Designing an antibody against a Motilimonas DUF6572 protein

The starting design is an antibody Fv that sits against a largely helical face of its target, a DUF6572 domain-containing protein from Motilimonas.

Starting design: VH: EVQLQESGPSLVKPSQTLSLTCSVTGDSFTRYFWSWIRKFPGNKLEYMGYINFLGDTYYHPSLKSRISITRDTSKNQYYLQLNSVTTEDTATYYCARIPIEYWGQGTSVTVSS VL: DIVLTQSPATLSVTPGDSVSLSCRASQSVSNNLHWYQQKSHESPRLLIKYASTLESGIPSRFSGSGSGTDFTLSINSVETEDFGMYFCQQLYTPSLTFGGGTKLEIK

Target: MSIEQIDQIDLISIDQANETLVLTILDTLPWDDEDVHLFALQCKINKYLDFIKTGEVYQAEPEAQGMRMAIELICKYRPHQAATEFLAKVETMLYDDTRVKFNYGPNLSTGYLDADS

A model of the two together, with the target as the first chain:
């Protein structure tokens, strides 16, 4: 599953060392239509926050009770400036309003790919 | 429980500015897109624009020169201003949360001399 | 803008009939398409989200299918409360658009 399925959770994992449940968004989209891409991200992030807020996350992962919550965005392609400004606003807003940590970056094994590959 | 409620004038004269308020209860502006949609006589729906959870706006290109959407997070309200109205702006106006699950009840606005 | 074309414009049926309503997009919208019902003097009501997911509280006689450009709303055994307007809406682009609607009316 990926960002193209804006109504689904792509990956759930636990960082035991930091007692944190990590919800991962797999962003496979190029940045050639940035308005469409950023719109999809906003919808996907909203789905992830609803998953936490409704407690559905504890039904899927009961071990997460009492843990911190994080959302991690894994981008296939490097975000442009407008996207990085948006992502920085998301990071601040999620933590200030809900205490959910937000990070983004490439797949550590491959790094960012070129959009025309 | 999330509820949206529109308020504002039901009659506006041509060339004036239409101003509407959406009052939101049961949710905050920390998520989603907070939009305005209108329904013309004849049942055509038009998406006008939104303000997102970061306070950034998007406006339909046909309205971009005369529309403004703003919010007041302390009052949990967001607003529509539509400048230079004509009789063609006569419609029922809705506020709605996007991705959508909640609509306001709608408010009928007539533009007439 | 993505144009959503709904057909037919009007569908006249007897309660108990099963019907299908079409929505076609001018370009792919993936599965980012919603179906709404609007009865006279009411706000639109979400029926189907993301092409095929039934909204909570909506009767199971409603179903949605399709992806990309061609979408269908199906009503199995229409009930008298189902008459009204039906709209599709795409959420693929920030310039959200609605279809022109299908009126479901009693024959």

Nothing here is measured: the structures and all effects on binding are a prediction model's guesses, presumably reasonable ones. Residues are numbered sequentially along each chain.

Heavy-chain Phe53 and Leu54, in CDR-H2, cover a patch formed by target Phe86, Lys89, Val90 and Met93, while heavy-chain Arg31, Tyr32 and Phe33, in CDR-H1, follow the target helix running from Phe39 to Lys53. The light chain meets target Ile6, Asp7, Asp35, Val36 and Phe39. Each new design is built from and compared with the best so far, called the reference.

What happens with heavy-chain L54I and P99V plus light-chain Y50I and Y92D?

Result: Predicted binding is weaker. Heavy-chain Ile54 gains target Val90 and Met93, but heavy-chain Val99 only grazes target Cys43, and light-chain Asp92 loses the tyrosine's snug fit against target Val36. These losses may outweigh the gain.

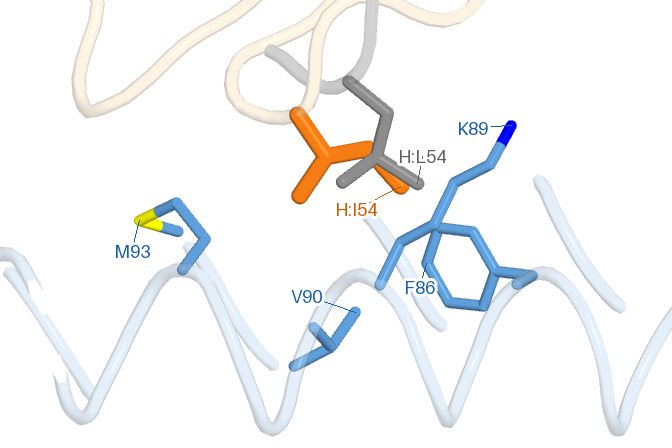
Heavy-chain L54I with target Phe86, Lys89, Val90 and Met93, showing the old side chain in gray, the new in orange and the target in blue. Only one of the repeated predictions is pictured each time, with dashes for its possible hydrogen bonds; the text goes by what most predictions agree on, which may be fewer bonds.

How do heavy-chain Y32F and F53V fare with light-chain Y92H?

Result: Predicted affinity is lower. Without a hydroxyl, heavy-chain Phe32 cannot hydrogen-bond to target Asp50. The small heavy-chain Val53 reaches only target Met93, and light-chain His92 sits loosely by target Val36.

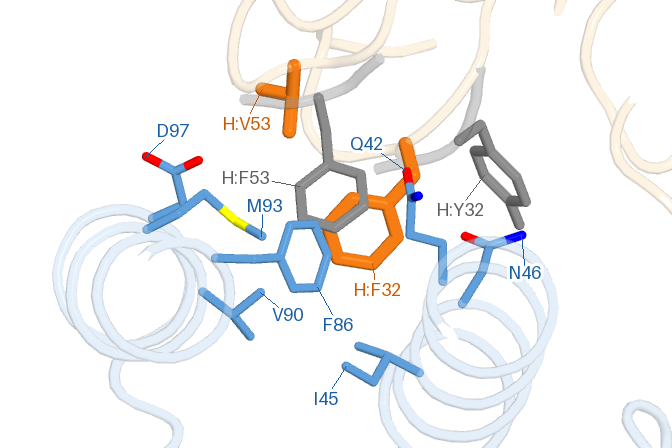
Heavy-chain Y32F and F53V with target Gln42, Asn46 and Met93.

What about heavy-chain Y32S, F33M and Y58N with light-chain E55D?

Result: Predicted binding is about the same, so the reference stays. Heavy-chain Ser32 gives up hydrogen bonds to target Asn46 and Asp50, and heavy-chain Met33 loses target Phe39. Heavy-chain Arg31 trades its salt bridge to target Asp50 for contact with Thr98. The contacts do not explain why this costs so little.

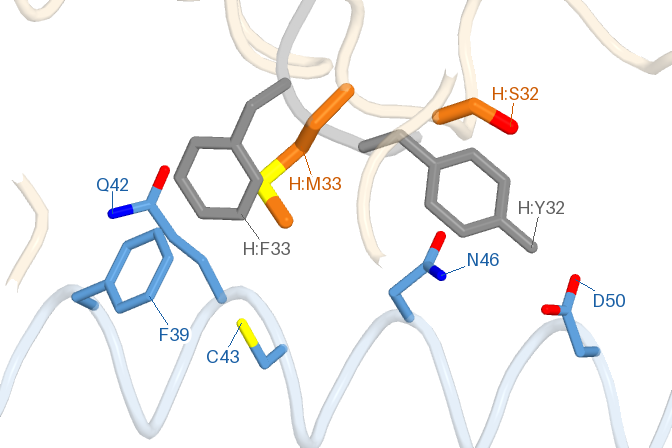
Heavy-chain F33M and Y32S with target Phe39, Gln42 and Asn46.

Suppose the substitutions are heavy-chain F53L and L54A with light-chain L91K and T93R?

Result: This design has lower predicted affinity. Light-chain Arg93 forms salt bridges with target Asp33 and Asp35, but heavy-chain Leu53 retains only target Val90, and light-chain Asn32 leaves target Ile6. The added charge pairs apparently do not compensate.

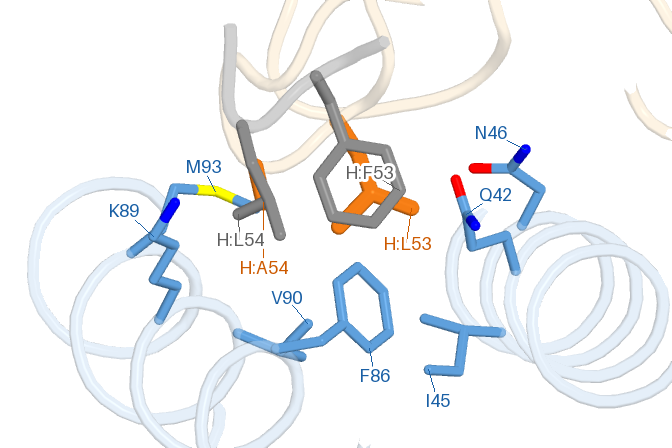
Heavy-chain F53L and L54A with target Phe86, Lys89 and Val90.

What follows from heavy-chain F33N, L54V and D56E?

Result: Predicted binding is stronger, and this design becomes the reference. Heavy-chain Asn33 hydrogen-bonds to target Gln42, pairing amide with amide. The branched heavy-chain Val54 adds target Val90 and Met93, while the longer heavy-chain Glu56 keeps the salt bridge to target Lys89 and also lies against Phe86. Any of the three may be responsible.

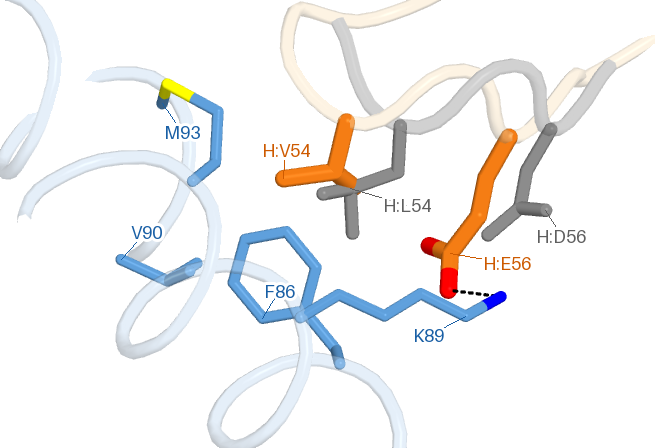
Heavy-chain L54V and D56E with target Phe86, Lys89, Val90 and Met93.

Where do heavy-chain T30I and R31Y with light-chain Y50F and P94L lead?

Result: Predicted affinity drops. Heavy-chain Ile30 loses the threonine's hydrogen bond to target Asp97 and its close fit against Met93, and the neutral heavy-chain Tyr31 cannot form a salt bridge with target Asp50. Heavy-chain Asn33 also loses its bond to target Gln42. Both light-chain positions keep their partners.

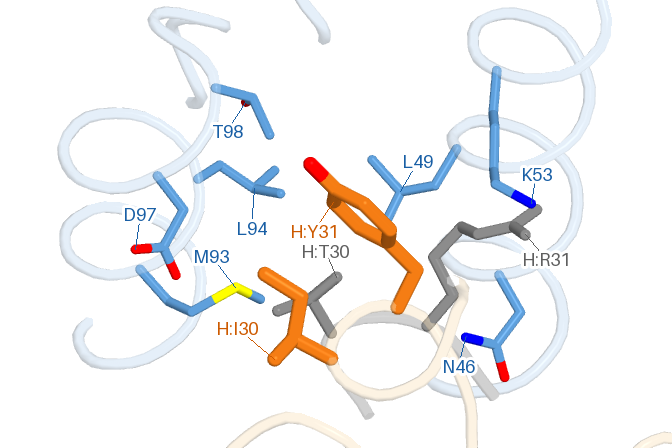
Heavy-chain R31Y and T30I with target Leu49, Lys53 and Asp97.

What do heavy-chain N52V and light-chain Y92F and P94F do?

Result: Predicted binding is much weaker, and the antibody cannot be placed reliably. In the reference, heavy-chain Asn52 hydrogen-bonds to target Gln42, which a valine side chain cannot do. Light-chain Pro94 fits against target Asp35 and Phe39, where phenylalanine may be too bulky.

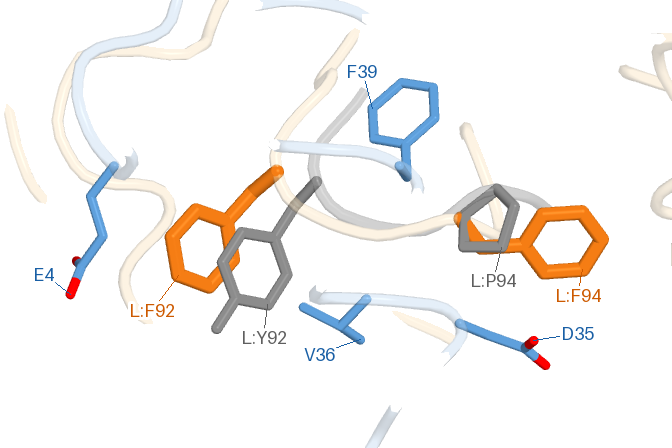
Light-chain P94F and Y92F with target Asp35, Val36 and Phe39.

What comes of heavy-chain Y32A, F53L, V54L and E56D?

Result: Predicted binding weakens. Heavy-chain Leu54 keeps the valine's partners, but Leu53 holds only target Met93, and the shorter heavy-chain Asp56 scarcely reaches target Lys89. Heavy-chain positions 32 and 33 lose their hydrogen bonds, while the salt bridge to target Asp50 passes from heavy-chain Arg31 to Arg97. The losses probably add up.

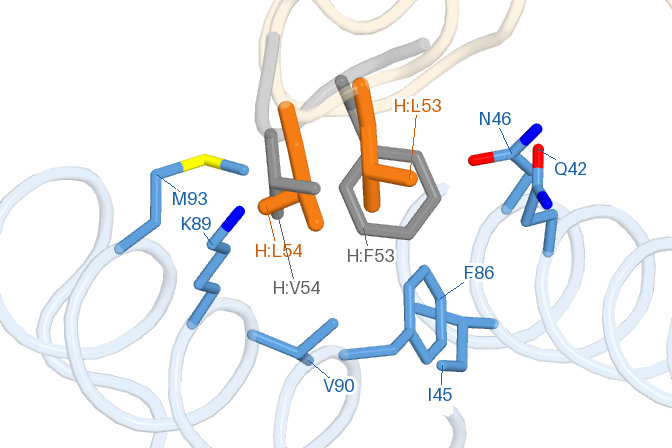
Heavy-chain F53L and V54L with target Phe86, Lys89, Val90 and Met93.

How about heavy-chain Y32F, N33R and V54R with light-chain P94D?

Result: Predicted affinity is far lower, with no trustworthy structure to inspect. Charges replace side chains facing target Gln42, Phe39 and the largely nonpolar patch around Val90, and burying them is plausibly costly.

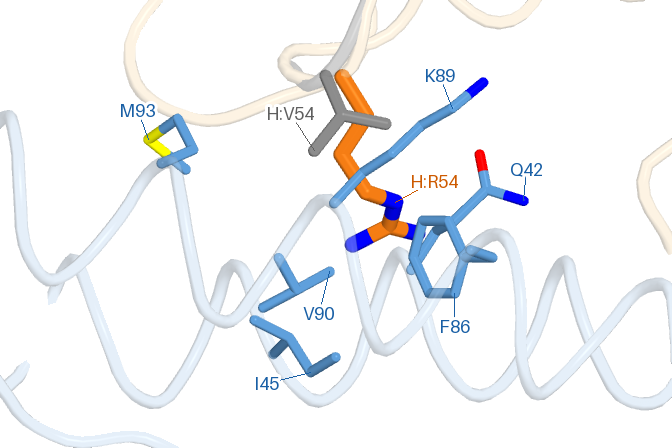
Heavy-chain V54R, laid onto the reference's pose, with target Phe86, Lys89, Val90 and Met93.

What is the effect of heavy-chain Y32T and F53V with light-chain L91F and T93L?

Result: Predicted affinity falls sharply, and the binding position is uncertain. The reference's heavy-chain Phe53 spans target Gln42, Ile45, Asn46, Phe86, Val90 and Met93. Valine is probably too short to fill that space, though the other substitutions may contribute.

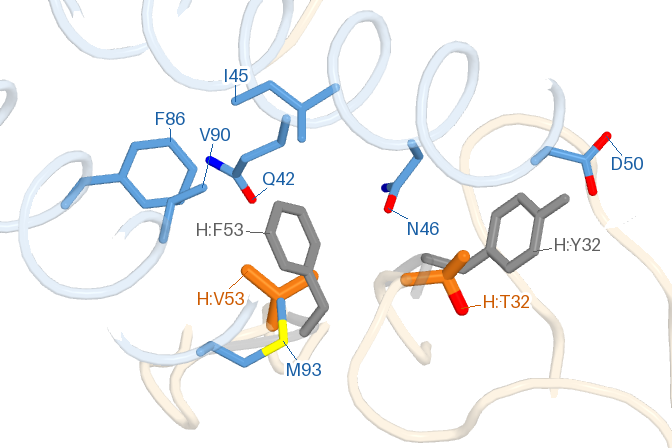
Heavy-chain F53V and Y32T, laid onto the reference's pose, with target Gln42, Asn46, Asp50 and Met93.

How does a design with heavy-chain T30V and Y50D and light-chain L91F and L96Y compare?

Result: Its predicted binding is far weaker, and no dependable complex emerges. In the reference, heavy-chain Tyr50 and light-chain Leu96 both rest on target Phe39, a ring that may suit neither a nearby charge nor extra bulk. Heavy-chain Val30 also lacks a hydroxyl to offer target Asp97.

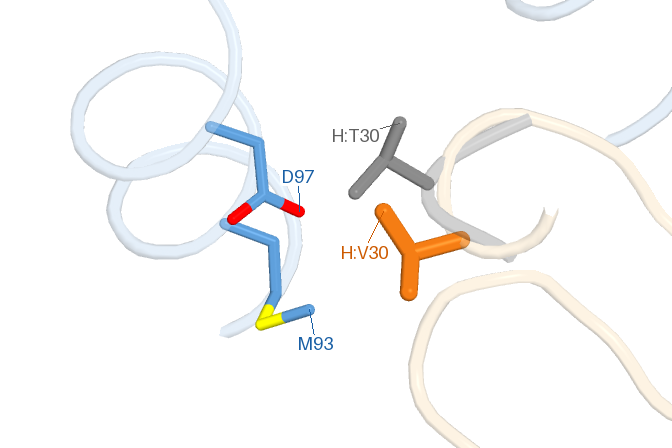
Heavy-chain T30V with target Met93 and Asp97.

What if heavy-chain R31S, E56N and I98V join light-chain L91V?

Result: Predicted affinity is much lower. Heavy-chain Ser31 and Asn56 are shorter and neutral, giving up close contact along with the salt bridges to target Asp50 and Lys89. Hydrogen bonds to target Asn46 and Gln42 disappear too. Both valines keep similar contact with target Phe39, so the other losses look more important.

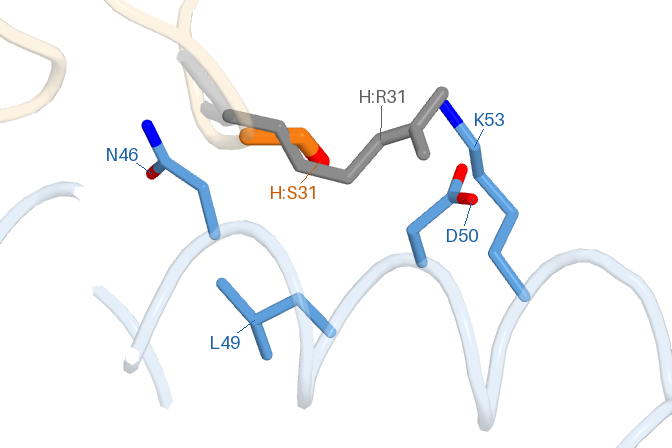
Heavy-chain R31S with target Asn46, Leu49, Asp50 and Lys53.

What do heavy-chain Y32A, N33K and I100L bring with light-chain E55D?

Result: Predicted binding weakens greatly. Heavy-chain Lys33 lies against target Gln42 without the asparagine's hydrogen bond, heavy-chain Ala32 only brushes target Asn46, and heavy-chain Thr30 loses its fit against target Met93 and Asp97. A new salt bridge from heavy-chain Arg97 to target Asp50 seems insufficient. The other two substitutions make no lasting contact.

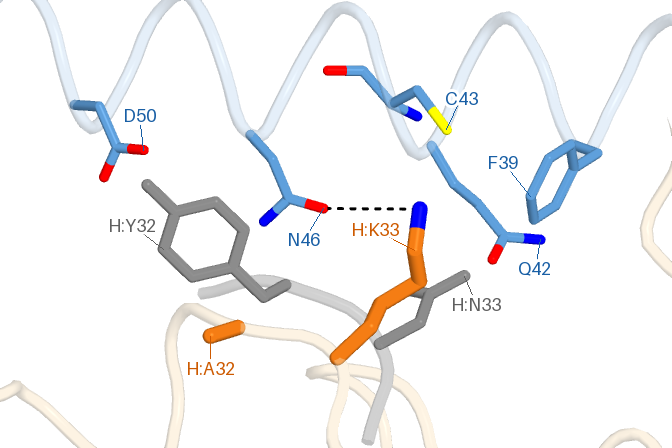
Heavy-chain N33K and Y32A with target Gln42, Asn46 and Asp50.

How do heavy-chain F29L, T30P and Y32A work out with light-chain S30G?

Result: Predicted affinity is higher, and all four substitutions enter the reference. Heavy-chain Ala32 and Pro30 give up hydrogen bonds, though the proline stays against target Met93 and Asp97. Heavy-chain Arg31 loses its salt bridge, and heavy-chain Tyr50 and Asn52 their bonds to target Gln42. In exchange, the heavy-chain Gly26 backbone bonds to target Lys53, and heavy-chain Ser28 to target Asp97. Heavy-chain Leu29 and light-chain Gly30 have no regular target partner. CDR-H1 may be settling differently, but no single substitution can take the credit.

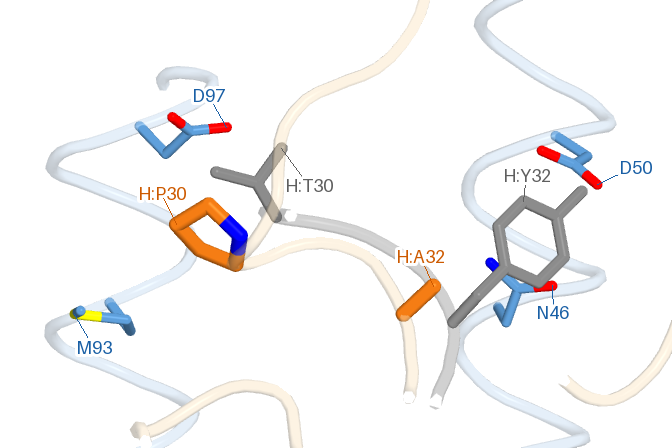
Heavy-chain T30P and Y32A with target Asn46, Asp50, Met93 and Asp97.

What happens with heavy-chain P30A, N52M and R97H plus light-chain T93V?

Result: Predicted binding is far weaker, leaving the antibody's placement unresolved. The reference's heavy-chain Arg97, in CDR-H3, forms a salt bridge with target Asp50, which the shorter, mostly neutral histidine is unlikely to keep. Heavy-chain Ala30 may also loosen its loop, and heavy-chain Met52 may crowd target Gln42.

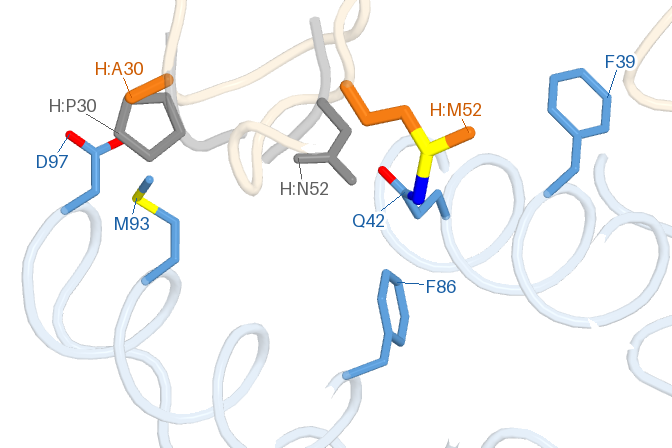
Heavy-chain P30A and N52M with target Gln42, Phe86, Met93 and Asp97.

What about heavy-chain P30T, F53L, Y58H and I100L?

Result: Predicted binding is stronger, making this the reference. Heavy-chain Thr30 regains its hydrogen bond to target Asp97, and heavy-chain Ala32 settles against target Asn46. Heavy-chain Leu53 keeps target Gln42 and trades Ile45, Asn46 and Leu94 for Val90, while heavy-chain His58 and Leu100 make no consistent contact. F53L also appears in designs with weaker predicted binding, so its effect may depend on its neighbours.

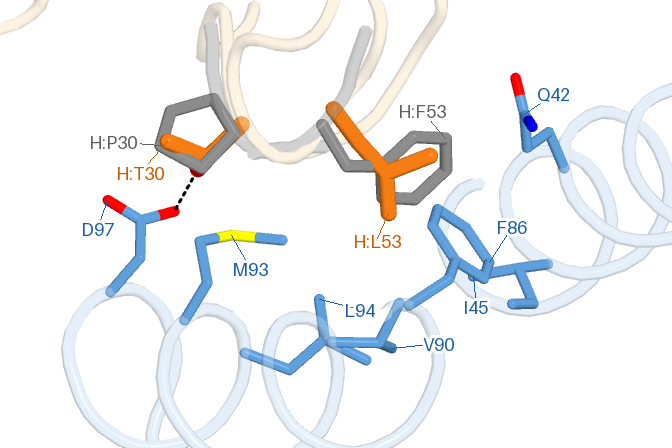
Heavy-chain F53L and P30T with target Gln42, Val90, Met93 and Asp97.

This last design is the best overall, with far higher predicted affinity than the start and a confidently modelled interface. It carries heavy-chain F29L, Y32A, F33N, F53L, L54V, D56E, Y58H and I100L, and light-chain S30G.

Final design: VH: EVQLQESGPSLVKPSQTLSLTCSVTGDSLTRANWSWIRKFPGNKLEYMGYINLVGETHYHPSLKSRISITRDTSKNQYYLQLNSVTTEDTATYYCARIPLEYWGQGTSVTVSS VL: DIVLTQSPATLSVTPGDSVSLSCRASQSVGNNLHWYQQKSHESPRLLIKYASTLESGIPSRFSGSGSGTDFTLSINSVETEDFGMYFCQQLYTPSLTFGGGTKLEIK

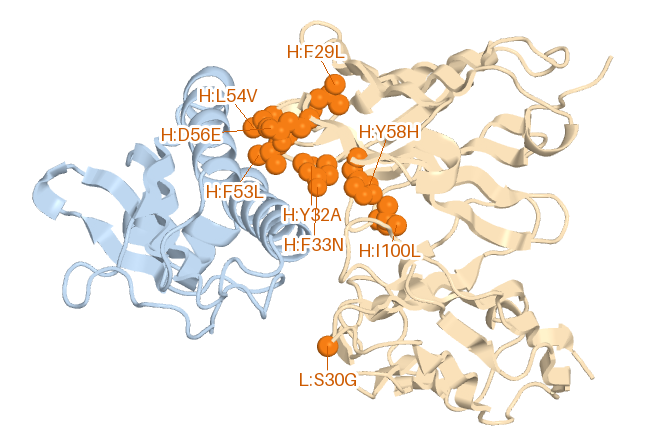
The whole final complex, with the target in pale blue, the antibody in pale orange and side chains that differ from the start as orange spheres.

What, then, does this target want? Substitutions always come in groups here, so each preference is an inference. The predictions favor hydrogen-bonding side chains in CDR-H1: heavy-chain Asn33 for target Gln42, and heavy-chain Ser28 and Thr30 for target Asp97, although proline is tolerated at 30. Heavy-chain position 32 can be as small as alanine in a suitable loop. They also favor long charged partners, with heavy-chain Arg31, Glu56 and Arg97 meeting target Asp97, Lys89 and Asp50 respectively.

For the target's patch around Phe86 and Val90, the predictions favor leucine or phenylalanine at heavy-chain 53 and valine at 54. They keep heavy-chain Tyr50 and Ile98 and light-chain Pro94 and Leu96 around target Phe39, and light-chain Tyr92 on target Val36. They disfavor designs that shrink heavy-chain 53 to valine, place positive charge at heavy-chain 33 or 54, remove the salt-bridging side chains, or bring charge or extra bulk up against target Phe39.